The surface this nanobody covers is a mostly helical part of a Streptomyces zinc-finger domain-containing protein, where hydrophobic side chains lie among charged ones.

Target: MPCTRYRTAITAHIEGDPLPQGVTEEELVTHLTACPDCTRWSKRLRALREATDDLLRRRRSGAPAKPV

Starting nanobody: QVQLQESGGGLVQAGGSLRLSCAASGGTSDIEAMAWFRQAPGKAREFAAGIGILFGRTDYEDSVKGRFTISRDNAKNTMYLQMNSLKPEDTAVYYCAAGDPYEYDPGSRESDYAYWGKGTQVTVSS

The target offers nonpolar I10, L19, L28, V29 and L32, acidic E25, E26 and E50, and basic K43 and R46. Numbering is sequential along each chain and follows no antibody scheme. Every mutation is in the binder and is made on the parent, the best design so far. All structures and binding outcomes are computational estimates, and none has been measured.

## Design 1

Problem: What does A114→D, in the CDR3 loop, do to the starting nanobody?

Solution: It is predicted to be neutral. Neither version docks reliably, so there are no contacts to compare, and the starting nanobody remains the parent.

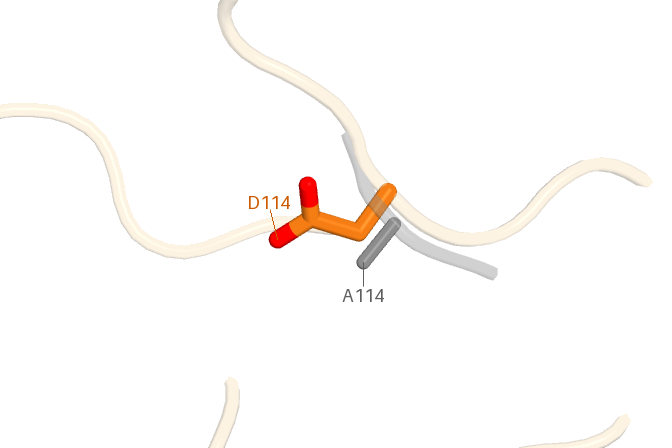
A114→D is shown with the old side chain gray and the new one orange, and no target residue (blue in other close-ups) is near enough to draw. In every panel, a dashed line is a polar contact in that particular model; the text goes by what most predictions agree on, which may be fewer bonds.

## Design 2

Problem: How does R57→N in CDR2 fare with D100→R and E103→A in CDR3?

Solution: The combination is computed to be unfavorable and is dropped. It makes the binder more positive overall, but without a dependable binding mode, contacts cannot explain the result.

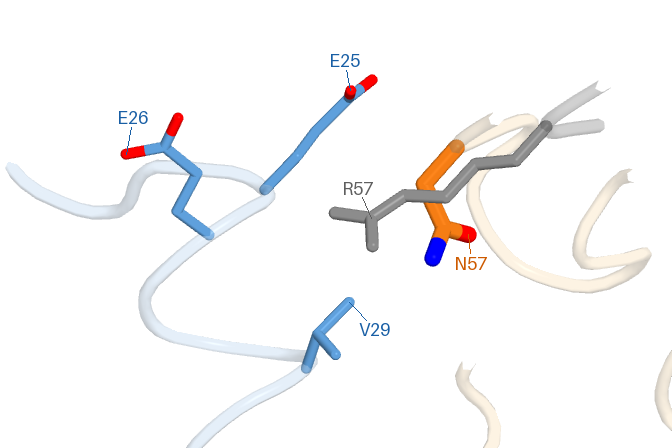
R57→N is shown near target E25, E26 and V29.

## Design 3

Problem: What if CDR2 takes R57→F alone?

Solution: This is expected to reduce affinity, so the binder keeps R57. An aromatic ring replaces a positive charge, but placement on the target stays uncertain, as does the cause.

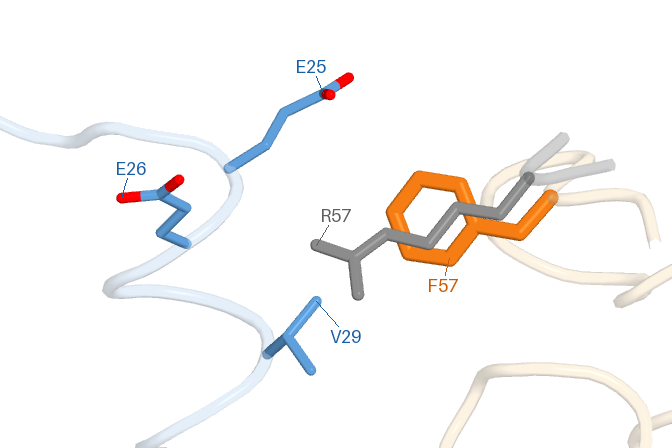
R57→F is shown with target E25, E26 and V29.

## Design 4

Problem: What follows from reversing a CDR3 charge with E103→R?

Solution: The mutation is predicted to be beneficial, and this design becomes the parent. The binder now settles into a defined position, where R103 forms a salt bridge with target E26 and rests against target V29. Glutamate was plausibly repelled by this acidic stretch, whereas arginine complements its charge and offers a long hydrocarbon stem to the valine.

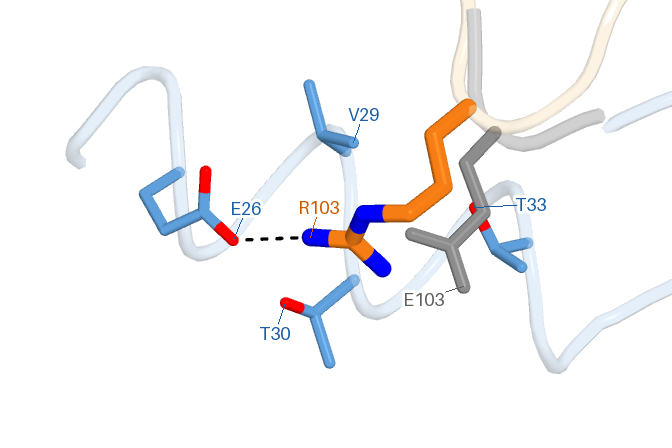
E103→R is shown with target E26, V29, T30 and T33.

## Design 5

Problem: How does E32→Y in CDR1 combine with P101→N and A114→D in CDR3?

Solution: The modelled interface deteriorates sharply, and the parent stays. Binder E32 had lain against target K43 and formed a salt bridge with target R46, while P101 and A114 made no lasting contact. The variant no longer docks reliably. Tyrosine cannot form that salt bridge, but the loss cannot be assigned to any one mutation.

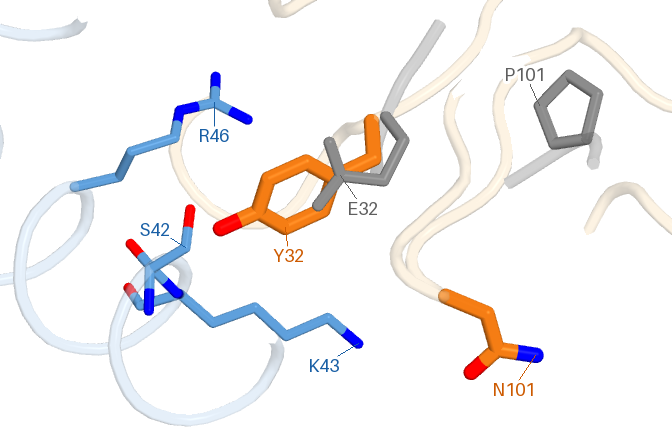
E32→Y and P101→N are shown with target S42, K43 and R46.

## Design 6

Problem: What if E32→Y comes with A33→T in CDR1 and Y102→I in CDR3?

Solution: This set is expected to enhance affinity, and all three mutations are carried forward. Binder Y32 still leans on target K43 but gives up the salt bridge to R46. Binder position 33 has no steady contact before or after. Where Y102 touched only target T33, I102 nestles among target L32, T33 and T39, suggesting that a compact, branched hydrophobe fits there better.

Elsewhere, binder S29 gains contact with target R46, F55 reaches target L19, and Y104 hydrogen-bonds to target E25 while leaving target L32. Binder R57 loses its salt bridge to target E25, and R103 eases away from target V29. The credit for this rearrangement belongs to the set.

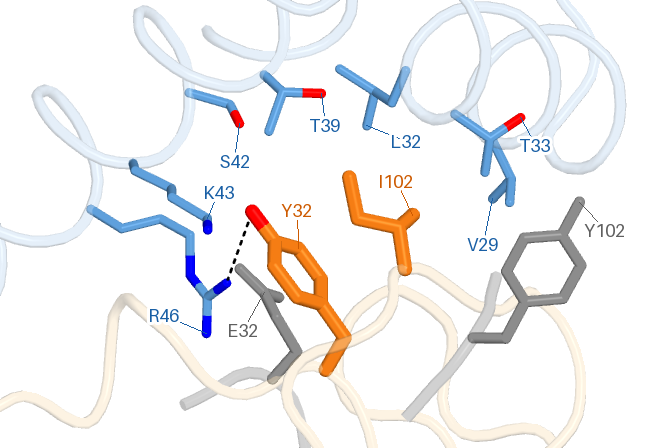
E32→Y and Y102→I are shown with target V29, L32, T33, T39, K43 and R46.

## Design 7

Problem: What happens when the reversions Y32→E and I102→Y accompany Y104→D in CDR3?

Solution: They are predicted to be strongly deleterious and are discarded. No reliable docking remains. Besides changing the partners of target K43 and of the patch around target L32, the set removes a ring that lay across target E25, E26 and V29. Aspartate there would probably be repelled by the glutamates, though its effect is not isolated.

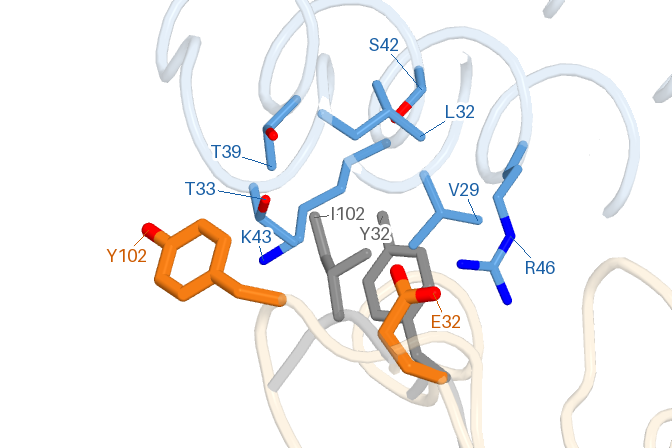
I102→Y and Y32→E are overlaid on the parent's pose, near target L32, T33, T39, K43 and R46.

## Design 8

Problem: What does P101→N in CDR3 do by itself?

Solution: It is computed to be unfavorable, so the parent is unchanged. Neither residue holds a target contact. Proline may help shape the loop beside I102, but the contacts offer no explanation.

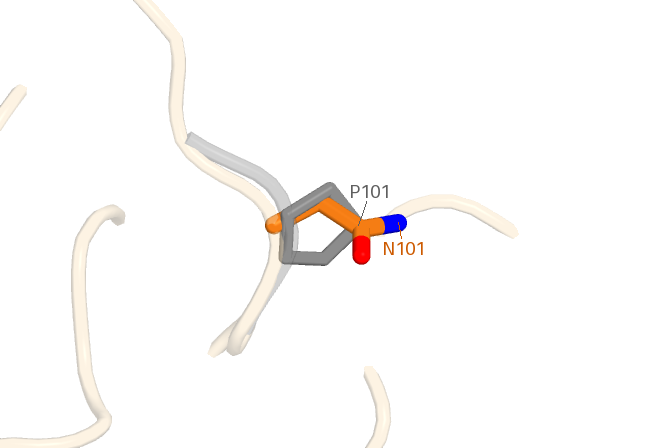
P101→N is shown with no target residue close enough to draw.

## Design 9

Problem: How do S29→D and Y32→D in CDR1 fare with F55→K in CDR2?

Solution: A large drop in affinity is expected, and the parent stands. Binder S29 had a backbone hydrogen bond to target R46 and touched A47, Y32 met target K43, and F55 sat among target H13, L19, E25, L28 and V29. The variant has no trustworthy placement. Burying lysine in that largely nonpolar site is probably costly, although either aspartate could contribute.

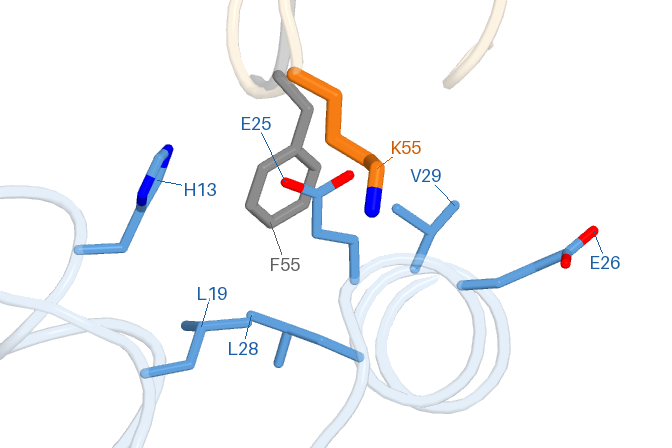
F55→K is overlaid on the parent's pose, among target H13, L19, E25, L28 and V29.

## Design 10

Problem: What does A114→D alone do in the current parent?

Solution: Here it is predicted to be deleterious and is not kept. Position 114 has no steady target contact either way. Elsewhere, binder Y32 gains a hydrogen bond to target S42 and D100 a salt bridge to target K43, while framework R72 approaches target R46. Repulsion between the arginines might outweigh the gains, but the contacts do not settle this.

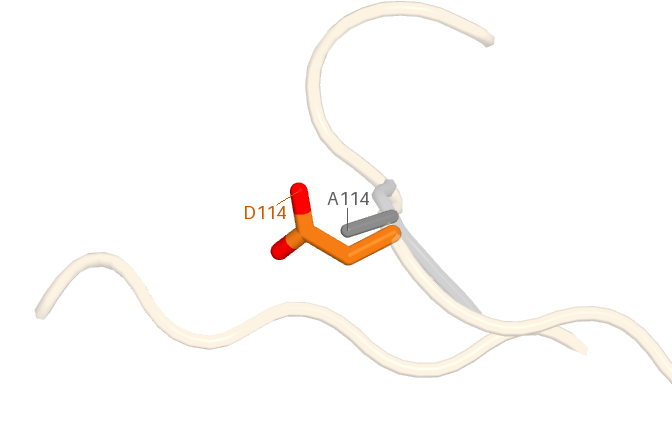
A114→D is shown with no target residue within drawing range.

## Design 11

Problem: What results from T28→K in CDR1, L54→Q in CDR2 and Y104→H in CDR3?

Solution: The trio is computed to be highly unfavorable and is set aside. In the parent, T28 hydrogen-bonds to target R46 and E50, L54 has a backbone hydrogen bond to target H13, and Y104 bonds to target E25. The variant loses its defined position. Histidine may be too short to replace the tyrosine's bond, but all three loops change at once.

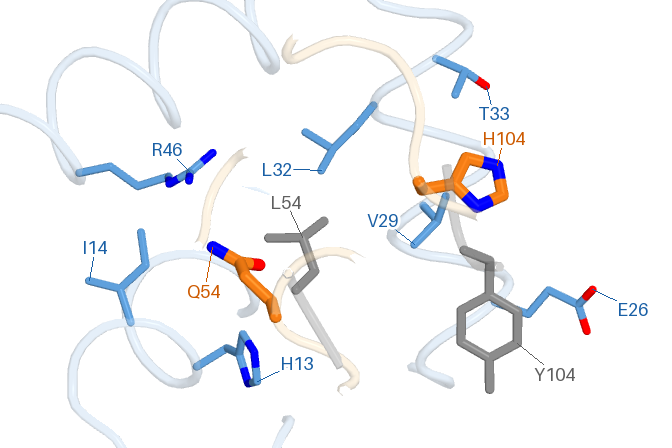
Y104→H and L54→Q are overlaid on the parent's pose, with target H13, I14, E26, V29 and L32.

## Design 12

Problem: What does the reversion I102→Y do alone?

Solution: The modelled interface deteriorates greatly, so isoleucine stays. I102 fits against target L32, T33 and T39, whereas the tyrosine variant finds no convincing placement. This isolates position 102 as important in this parent, probably because the larger, hydroxyl-bearing ring cannot occupy the same space.

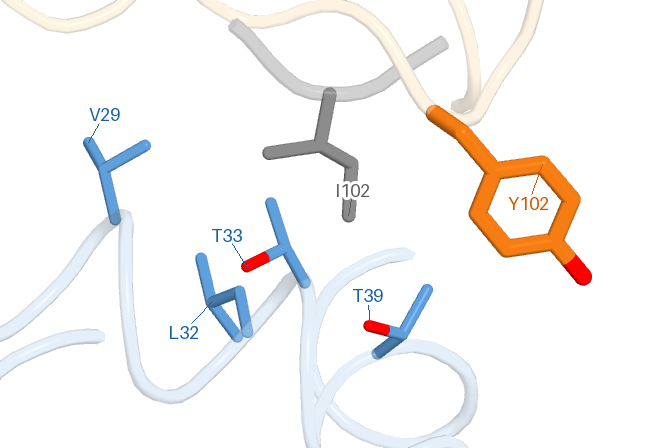
I102→Y is overlaid on the parent's pose, beside target V29, L32, T33 and T39.

## Design 13

Problem: How does Y32→Q in CDR1 fare with I102→S and R103→M in CDR3?

Solution: These mutations are expected to reduce affinity substantially, and none is kept. Docking becomes uncertain. Binder R103 only grazed target V29, so the likelier losses are the ring against target K43 and the isoleucine's nonpolar bulk, which small, polar serine cannot supply.

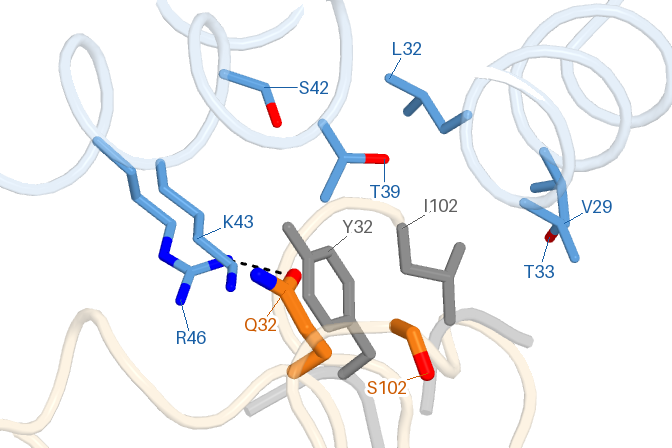
Y32→Q and I102→S are shown with target L32, T33, T39, K43 and R46.

## Design 14

Problem: What is the effect of T28→R in CDR1?

Solution: It is predicted to be strongly deleterious, and threonine is retained. Arginine keeps the backbone hydrogen bond to target R46 and trades threonine's hydrogen bond to target E50 for salt bridges with target E50 and D54. Binder S29 also gains a backbone bond to E50.

However, the new charge sits close to target R57. Binder A75 loses its backbone bond to that residue, and I102 loses contact with target T33. Repulsion and a shifted fit seem to cost more than the salt bridges return.

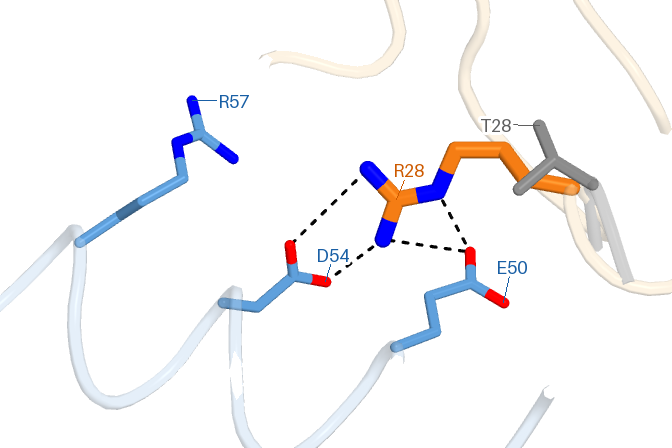
T28→R is shown with target E50, D54 and R57.

## Design 15

Problem: What comes of S29→Q and I31→N in CDR1 with F55→Y in CDR2?

Solution: The computed effect is very unfavorable, leaving the parent in place. Binder S29 and I31 had backbone hydrogen bonds to target R46, and the variant cannot be placed with confidence. The CDR1 changes may disturb those bonds, or the added hydroxyl may suit the site around target L19 and L28 poorly.

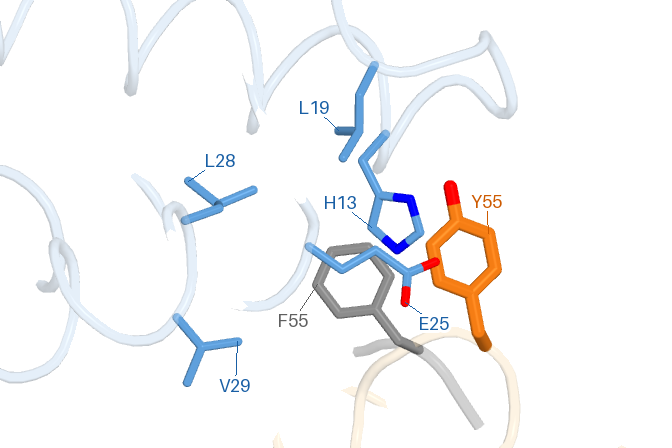
F55→Y is overlaid on the parent's pose, among target H13, L19, E25, L28 and V29.

## Design 16

Problem: What does Y32→G do in CDR1?

Solution: Affinity is expected to fall steeply, so tyrosine remains. Its packing against target K43 disappears, along with any reliable docking. Glycine has no side chain to lay along the lysine and may also loosen the loop.

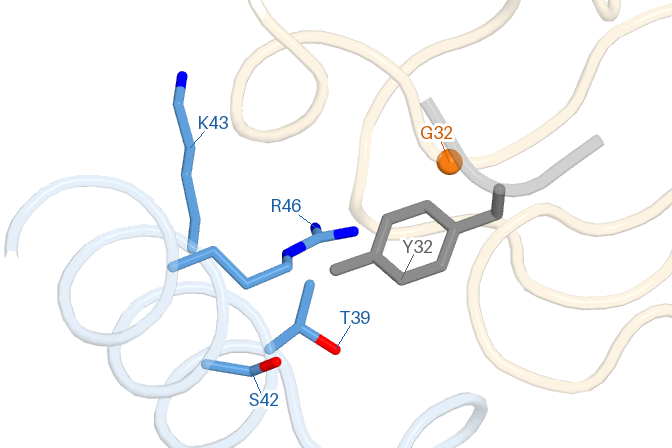
Y32→G is shown with target T39, S42, K43 and R46.

## Design 17

Problem: What if D30→R in CDR1 joins P101→N and A114→D in CDR3?

Solution: The modelled interface improves, and this design becomes the parent. Binder D30 only brushed target K43, and none of the new residues holds a steady contact. Binder S29 now packs against and hydrogen-bonds to target E50 while leaving A47. Backbone bonds from binder T28 to target R46 and from binder A75 to target R57 are lost.

The benefit therefore looks indirect. P101→N and A114→D are each computed to be unfavorable alone in the same parent, but D30→R is never tested alone, so only the combination can be credited.

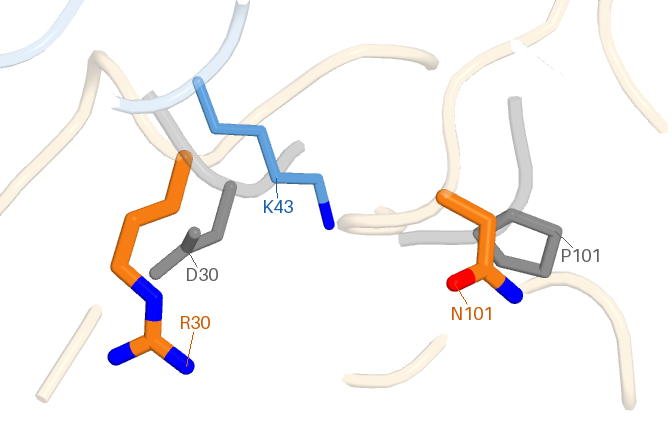
D30→R and P101→N are shown with target K43.

## Design 18

Problem: How do G27→N and I31→L in CDR1 fare with L54→Y in CDR2?

Solution: They are predicted to be severely deleterious and are not adopted. In the parent, G27 skims target E50, I31 has a backbone bond to target R46, and L54 rests on target I10 with a backbone bond to H13. The variant lacks a dependable binding mode, perhaps because tyrosine crowds its site or CDR1 changes shape.

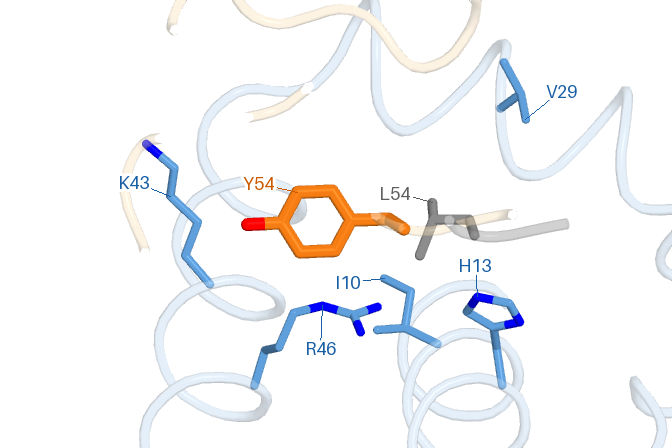
L54→Y is shown with target I10, H13, V29, K43 and R46.

## What the target wants

Design 17 is the best overall, carrying D30→R, E32→Y, A33→T, P101→N, Y102→I, E103→R and A114→D. It is predicted to be far better than the start, with a moderately confident interface.

Final nanobody: QVQLQESGGGLVQAGGSLRLSCAASGGTSRIYTMAWFRQAPGKAREFAAGIGILFGRTDYEDSVKGRFTISRDNAKNTMYLQMNSLKPEDTAVYYCAAGDNIRYDPGSRESDYDYWGKGTQVTVSS

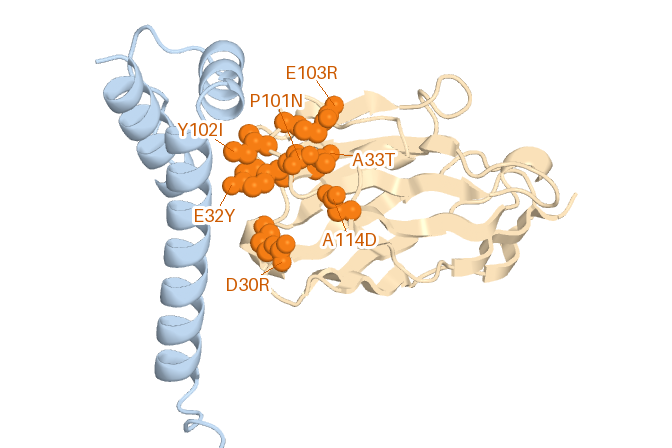
The final complex shows the target in pale blue and the binder in pale orange, with side chains that differ from the start as orange spheres.

The predictions favor a hydrophobic core, with binder F55 against target L19, L28 and V29, a branched I102 against target L32, T33 and T39, and the Y32 ring along target K43 and R46. Single mutations support I102 and Y32 directly. The case for F55, for L54 on target I10 and for Y104 beside target E25 rests on contacts and grouped mutations.

They also favor small polar residues at binder 28 and 29, which hydrogen-bond to target E50, backbone bonds from S29 and I31 to target R46, and arginine over glutamate at 103. They disfavor tyrosine at 102, glycine at 32, arginine at 28 and, less certainly, charges at 55 or 104. In these models, preserving the fit matters more than adding a salt bridge, and even mutations away from the interface need judging in combination.